An exposed strand edge flanked by hydrophobic side chains poses two problems at once: a binder has to satisfy the backbone hydrogen bonds while fitting the greasy surface on either side. That was the task on this target, an IclR family transcriptional regulator domain-containing protein from Gammaproteobacteria. All structures and effects on binding here were computed from a structure prediction model's view of the interface, not measured.

Target sequence: KTKAGRTLTTPEALFECLQQVRQQGWCIVDQELEQGLRSIAVPVYDASGQVLAALNVSTHAGRVSRSELEQRFLPSMLSASRELSAQLFA

Starting minibinder, 90 residues: FRLTVTDPNGLSVSTAVAGEPKQATVDADDDDAVIERRIRDFLRGKPQPPPDPAATAFVADAKKSRKLTRREKMIIARINKRLARRLAAQ

Predicted structure:
């Protein structure tokens, strides 16, 4: 795949996301320069508490602030993550 | 496997599960029958790498992988579609 940006490529975004997940249980990835996108991700756990999947929402960076992702999107995403866990990984 | 549901306004909801290296993209407005057909058609195609760094980070950190049934893929699609609609309605 072609890479155009000089900042948030897959390796750097991957590292930043892992650090956020370890600290707070979710992550925000800002790809404003690369694709004009801002994303938030939460883990999906199996019955044993291990992460088996990730739920991600991406949108245009100019439409949704980082604070808006945390305050508006995250609660709905956590609810959906619990639903996925219950229906797939019970 | 990764399932992405897109909204015409640029909102994208995806779920990535460690295992199959395939993905499918469907529209948030598609009904379940159309979604099932699209998932089936995408799964017949060649494996594709996931481009989403946040989902890639969670899946790369997962300790186990899982091959999903068609029913489980549809559960993911329905939950992702519901989330995409809820977030777009704000």
């Amino acid at each position: 795949k072609t890479k155009a940006g000089r900042t948030l490529t897959t390796p750097e975004a991957l590292f930043e996301c892992l650090q956020q997940v370890r600290q707070q249980g979710w992550c925000i990835v800002d790809q404003e320069l690369e694709q004009g996108l801002r994303s938030i991700a939460v883990p999906v756990y199996d019955a044993s508490g291990q992460v088996l999947a990730a739920l991600n929402v991406s949108t245009h960076a100019g439409r949704v602030s980082r604070s808006e992702l945390e305050q508006r999107f995250l609660p709905s995403m956590l609810s959906a993550s619990r639903e996925l866990s219950a229906q797939l990984f019970a | 496997f990764r399932l992405t549901v897109t909204d015409p306004n640029g909102l994208s909801v995806s779920t990535a599960v460690a295992g199959e290296p395939k993905q499918a993209t469907v529209d948030a407005d598609d009904d379940d029958a159309v979604i099932e057909r699209r998932i089936r058609d995408f799964l017949r195609g060649k494996p594709q790498p996931p481009p989403d760094p946040a989902a890639t980070a969670f899946v790369a950190d997962a300790k186990k992988s899982r091959k999903l049934t068609r029913r489980e893929k549809m559960i993911i699609a329905r939950i992702n579609k519901r989330l995409a609609r809820r977030l777009a309605a704000q």

Each variant was compared with the parent sequence, meaning the best design up to that point, and every change was in the binder.

P53D+F58L+R66V altered three contact points. On the target, binder Pro53 had touched Ala13 and Gln31, binder Phe58 had filled a patch including Cys17, Val21 and Ala54, and binder Arg66 had hydrogen-bonded to the Leu88 backbone while lying against Phe89. The modelled interface deteriorated sharply. No reliable pose remained, and this variant alone could not show which change was responsible.

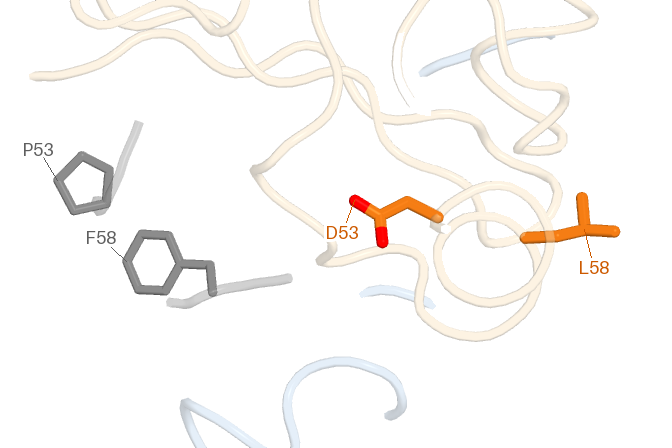
F58L and P53D, with the old binder overlaid on the new pose; close-ups show old side chains in gray, new ones in orange and any target residues in blue. These views use one predicted model apiece and draw its polar contacts as dashes; the text follows the consensus of the predictions, so the two can differ.

In A18M+E72P+I75K, binder Ala18 had grazed target Leu52, while binder Glu72 and Ile75 had both rested on target Leu88. The result was a large deterioration, with no dependable placement of the binder. Proline lacks a backbone NH and may have disturbed the third helix, though it was not tested alone.

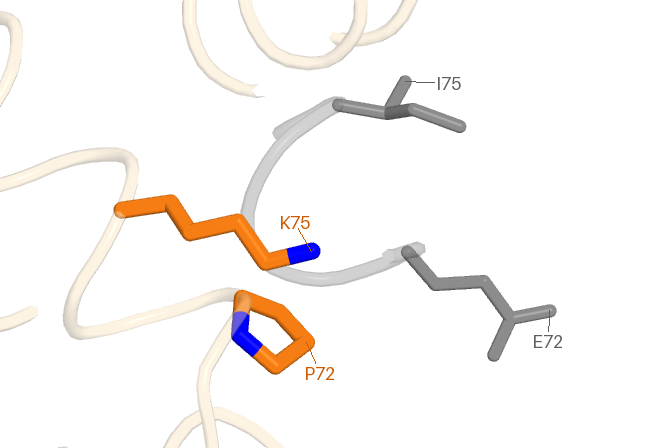
I75K and E72P, with the old binder superimposed on the new pose.

S12T+F58L+I79R changed Phe58 along with Ser12, whose backbone had paired with target Ser58, and Ile79, which had covered target Ala80, Glu83 and Leu84. The modelled interface became far worse. Without a trustworthy pose, there were no contacts to explain why.

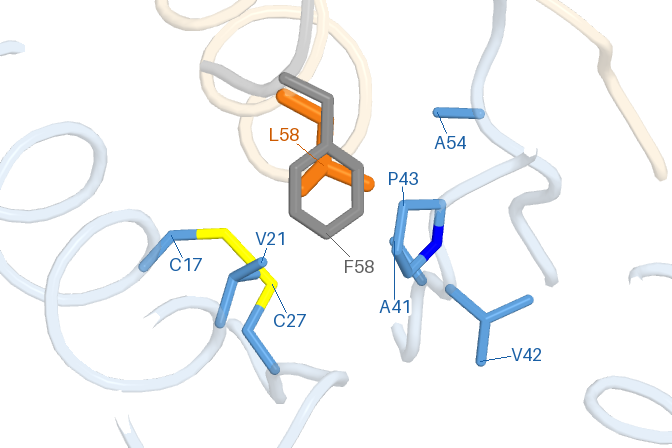
F58L among target Cys17, Val21, Cys27, Ala41, Val42, Pro43 and Ala54.

V17W+D61Y+E72Y put aromatics at positions that had touched target Ala53, Leu18 and Leu88, respectively. The interface deteriorated severely in the model, leaving the binder's position uncertain. One or more of the rings may have been too large for the space available.

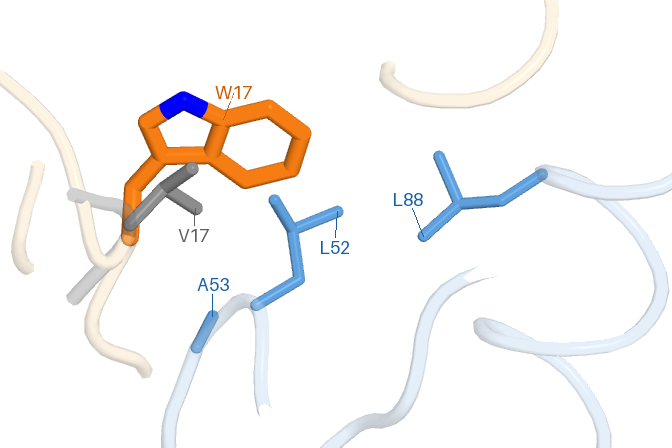
V17W beside target Leu52, Ala53 and Leu88.

R66V on its own replaced the loop arginine that had reached target Leu88 and Phe89. This single change caused a large deterioration, and no convincing complex was predicted. A valine side chain is short and cannot donate a hydrogen bond, so the arginine's reach to the target backbone probably mattered. Its loss could also have sufficed to sink the first variant.

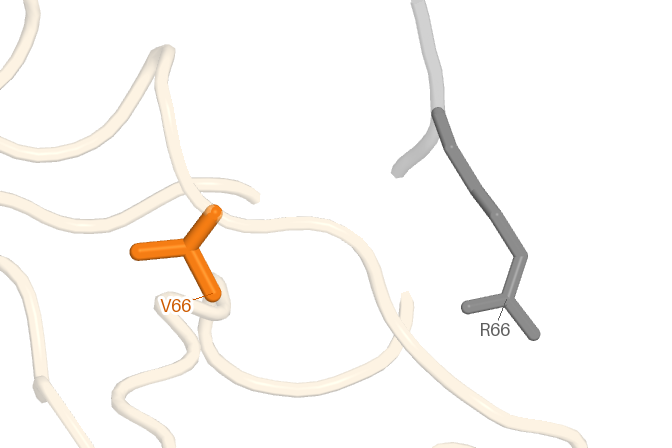
R66V, with the old binder laid over the new pose.

S14A+A16R+L83S changed two strand residues whose backbones had paired with target Asn56 and Ala54, plus a leucine seated against target Leu55, Ser76 and Met77. The modelled interface deteriorated greatly and the pose became unreliable. Serine would cover that largely nonpolar patch poorly, but the strand changes may have contributed too.

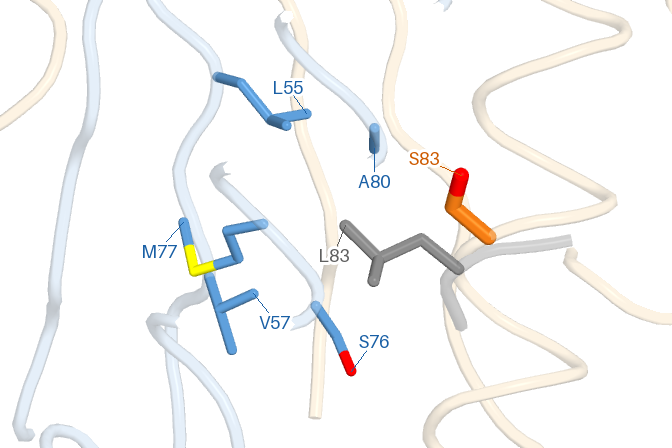
L83S with target Leu55, Val57, Ser76, Met77 and Ala80.

P53D alone replaced the loop proline that had leaned on target Ala13 and Gln31. The modelled interface improved greatly, and this became the parent sequence. Binder Asp53 only brushed target Asn56, but binder Ala55, Phe58 and Val59 gained contacts with target Ala54, Leu18 and Ala53, respectively. Some contacts were lost, including the hydrogen bond from binder Asp52 to target Asn56. Aspartate suits the position just before a helix, so it may have helped the second helix settle onto the target.

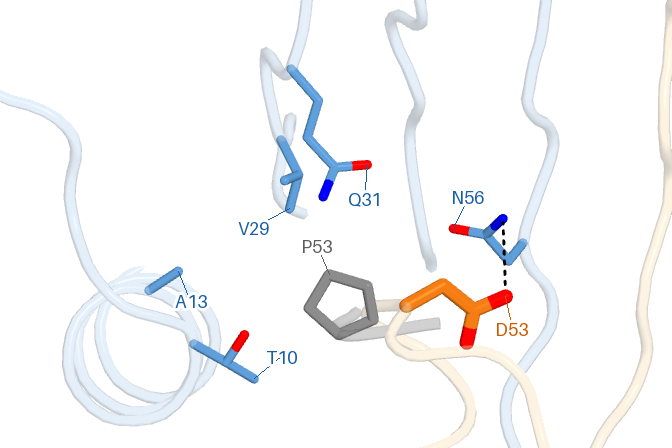
P53D near target Thr10, Ala13, Val29, Gln31 and Asn56.

In A54E+A55Y+L87V, binder Ala54 had lightly touched a cluster including target Cys17, Val29 and Ala41, and binder Ala55 had met target Ala54. Binder Leu87 had lain against target Val57 and Phe73. A severe deterioration followed, with no credible pose. Crowding at the two alanine positions was a plausible cause, as was shortening the leucine.

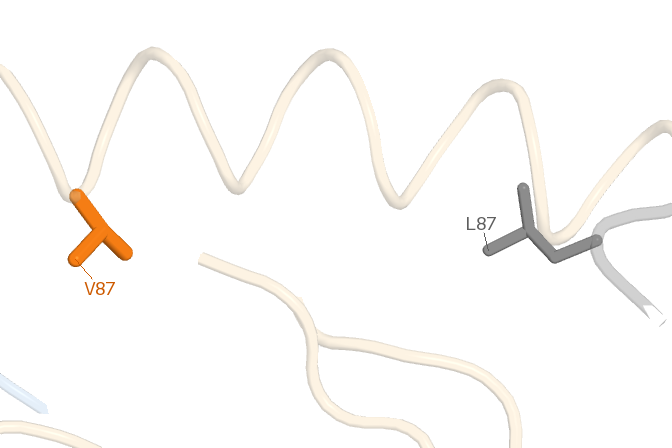
L87V, with the old binder overlaid on the new pose.

R86Y replaced a third-helix arginine that had only skimmed target Arg72 and Ser76. The modelled interface deteriorated drastically, and the binder could no longer be placed with confidence. Those faint contacts did not explain so large an effect.

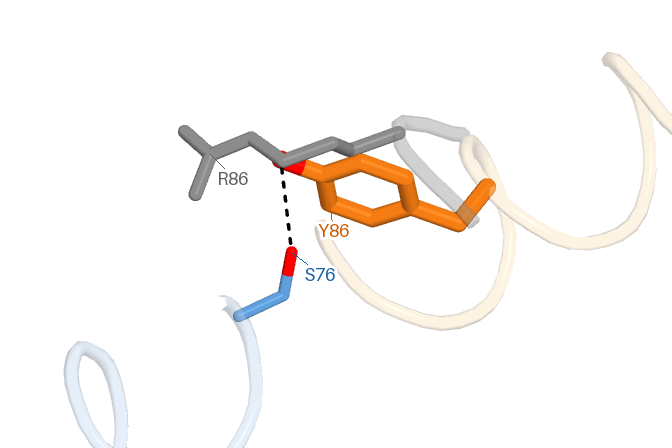
R86Y next to target Ser76.

F42A+F58L+Q90S shortened three side chains. Binder Phe42 had made no consistent target contact, binder Phe58 had touched target Cys17, Leu18, Val21, Ala41 and Ala54, and binder Gln90 had rested on target Arg72. The modelled interface improved, and all three changes joined P53D in the parent sequence. Binder Leu58 retained target Leu18, Val21 and Ala54, while the other two new residues made no lasting contact. Leucine apparently sufficed for this patch, but the contacts did not reveal the source of the gain.

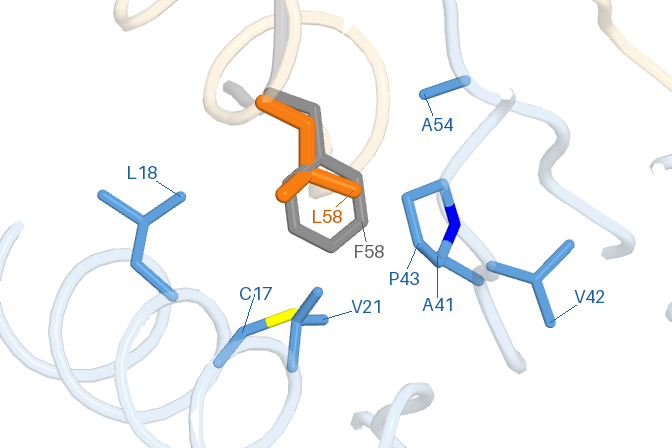
F58L against target Cys17, Leu18, Val21, Ala41, Val42, Pro43 and Ala54.

T15W enlarged a strand residue that had grazed target Ala54, Leu55 and Leu84. The modelled interface deteriorated, even though the tryptophan reached target Val44, Ala53, Leu84 and Phe89. Fitting so large a ring beside the paired strands may have cost more than the extra contact returned.

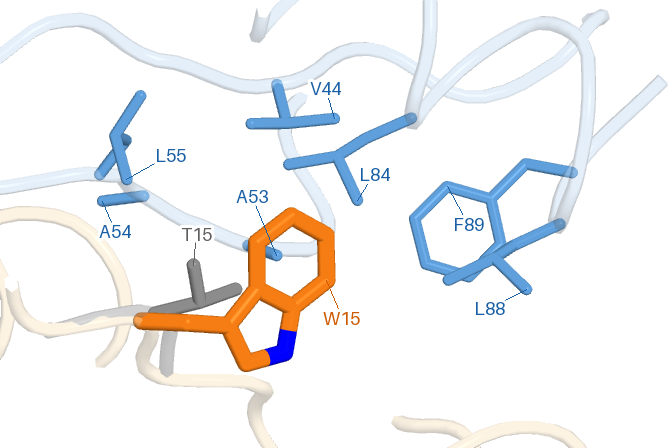
T15W among target Val44, Ala53, Ala54, Leu55, Leu84, Leu88 and Phe89.

A62L+L68F+E72A changed two loop residues that had lightly touched target Val51 and Phe89, respectively, and the glutamate lying on target Leu88. The deterioration was large and left no reliable pose. Every variant that changed binder Glu72 fared badly, but none isolated it.

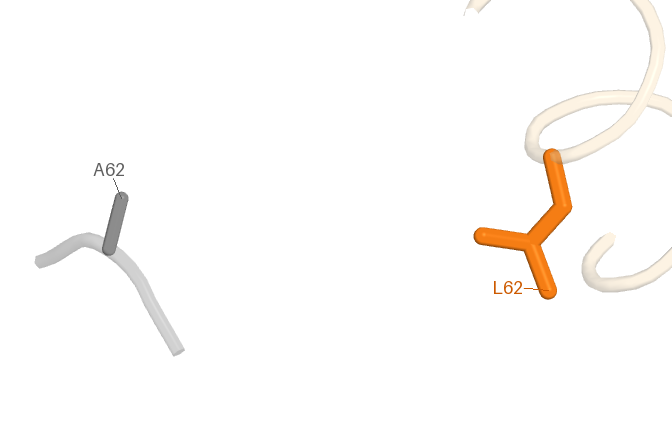
A62L, with the old binder superimposed on the new pose.

T15V swapped a hydroxyl for a methyl at the strand position near target Ala54, Leu55 and Leu84. The modelled interface was essentially unchanged, and the parent sequence kept threonine. Valine settled against target Leu84. Taken with the tryptophan result, this suggested that size mattered more here than polarity.

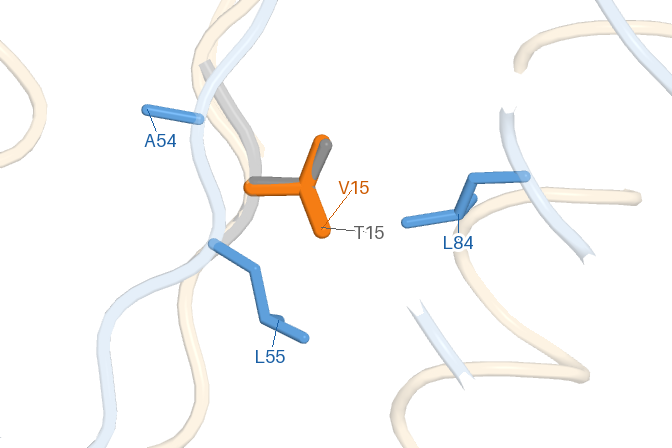
T15V beside target Ala54, Leu55 and Leu84.

S14Y replaced a serine whose backbone had paired with target Asn56. In the model, the interface deteriorated. The pairing survived and the ring added contact with the same asparagine, so the contacts offered no clear cause, although bulk may be unwelcome here.

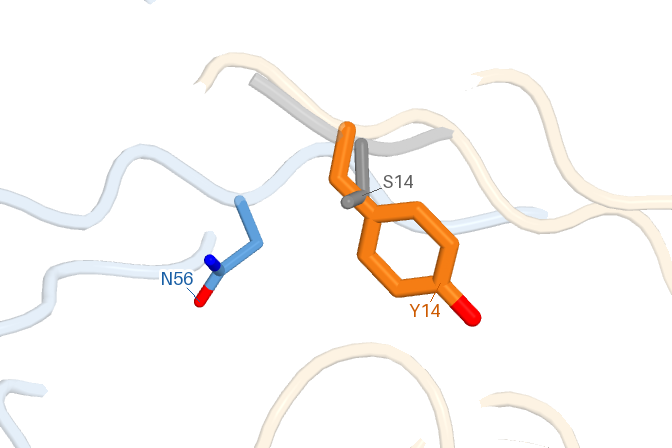
S14Y alongside target Asn56.

S12T+V59A+I79R changed the serine paired with target Ser58, the valine on target Ala53, and the isoleucine over target Ala80, Glu83 and Leu84. The modelled interface deteriorated markedly. Binder Thr12 kept the pairing, but binder Ala59 lost its hold on target Ala53. Binder Arg79 kept the old contacts and formed a salt bridge with target Glu83, while binder Arg82 lost its own. The new ion pair thus seemed merely to replace an existing one, though no single change could be blamed.

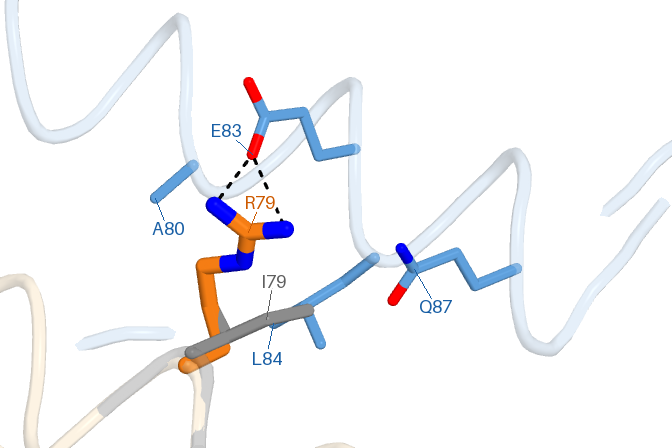
I79R facing target Ala80, Glu83, Leu84 and Gln87.

D53L replaced the aspartate that had just brushed target Leu14 and Asn56. This made the modelled interface deteriorate. Leucine gained contacts with target Thr10, Ala13 and Leu14, but binder Ala55 lost target Ala54 and binder Leu58 lost target Leu18. As with proline, local packing here seemed to come at the expense of the second helix's fit.

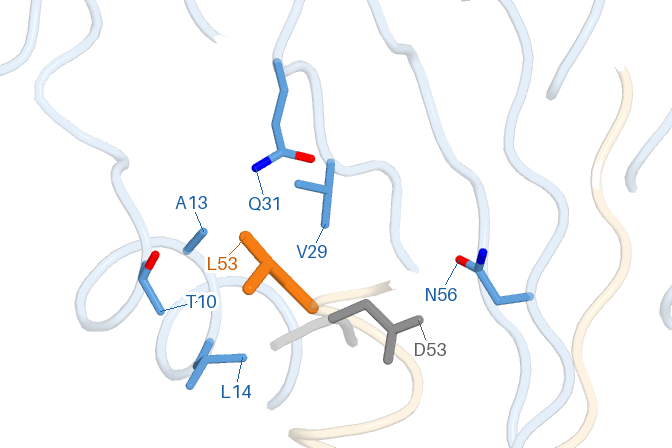
D53L near target Thr10, Ala13, Leu14, Val29, Gln31 and Asn56.

In K64H+I76F+L83A, the lysine had formed a salt bridge with target Asp46 and a hydrogen bond with target Ser48. The isoleucine had touched target Leu88, and the leucine target Leu55, Ser76 and Met77. The modelled interface deteriorated steeply, with no dependable pose. Lost charge pairing, crowding and lost hydrophobic cover were all possible causes.

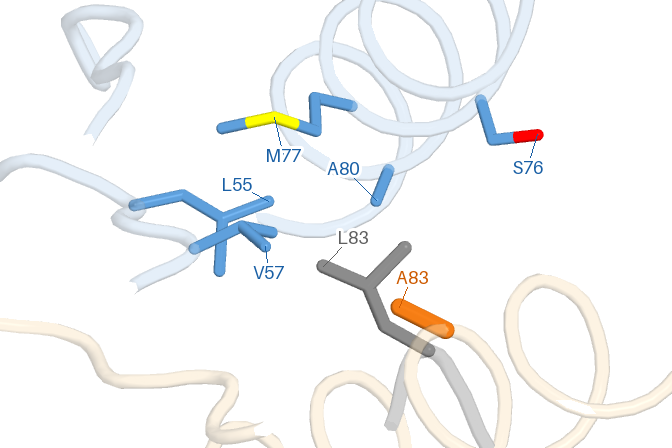
L83A with target Leu55, Val57, Ser76, Met77 and Ala80.

S12V placed a branched, nonpolar side chain where the binder's backbone had paired with target Ser58. The modelled interface deteriorated. The pairing persisted and binder Ala18 gained contact with target Leu52, so the contacts left the result unexplained.

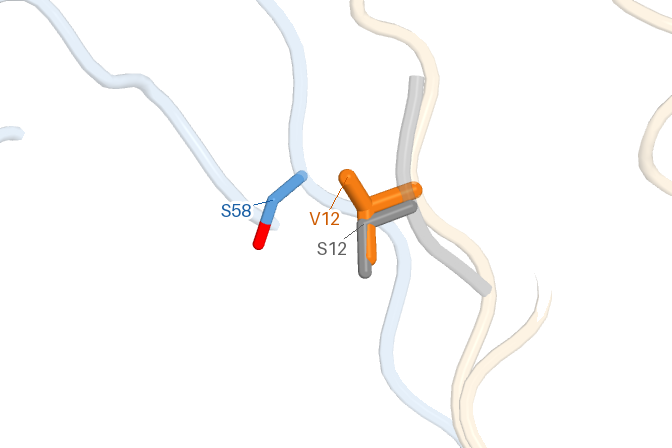
S12V beside target Ser58.

The best design overall was F42A+P53D+F58L+Q90S, whose confidently predicted interface ranked far above that of the start.

Its sequence: FRLTVTDPNGLSVSTAVAGEPKQATVDADDDDAVIERRIRDALRGKPQPPPDDAATALVADAKKSRKLTRREKMIIARINKRLARRLAAS

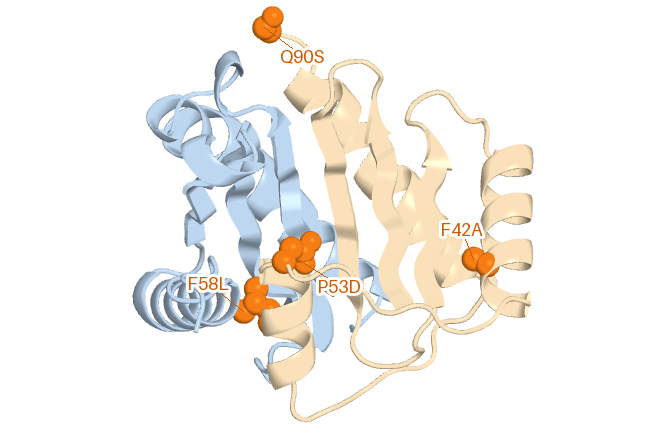
The whole final complex, with the target in pale blue, the binder in pale orange and side chains that differ from the start as orange spheres.

For this target, the predictions favored a binder strand that paired through the backbones of Ser12, Ser14, Ala16 and the adjoining Ala18 with target Ser58, Asn56, Ala54 and Leu52. Modest side chains suited it: serine at binder positions 12 and 14, and threonine or valine at 15. On one flank, they favored aspartate at binder position 53, leading into a helix whose Ala55, Ala57, Leu58 and Val59 offered compact nonpolar surfaces. On the other, the binder's aliphatic Ile75, Ile76, Ile79, Leu83 and Leu87 covered the target helix from Phe73 to Leu88, although these were only changed in combinations.

Long basic side chains completed the modelled interface, with binder Arg66 reaching the target Leu88 backbone and binder Lys64 and Arg82 pairing with target Asp46 and Glu83. The predictions favored keeping binder Arg66 and Arg86, and avoiding aromatics at binder positions 14 and 15, valine at 12, and proline or leucine at 53, even where these added contact.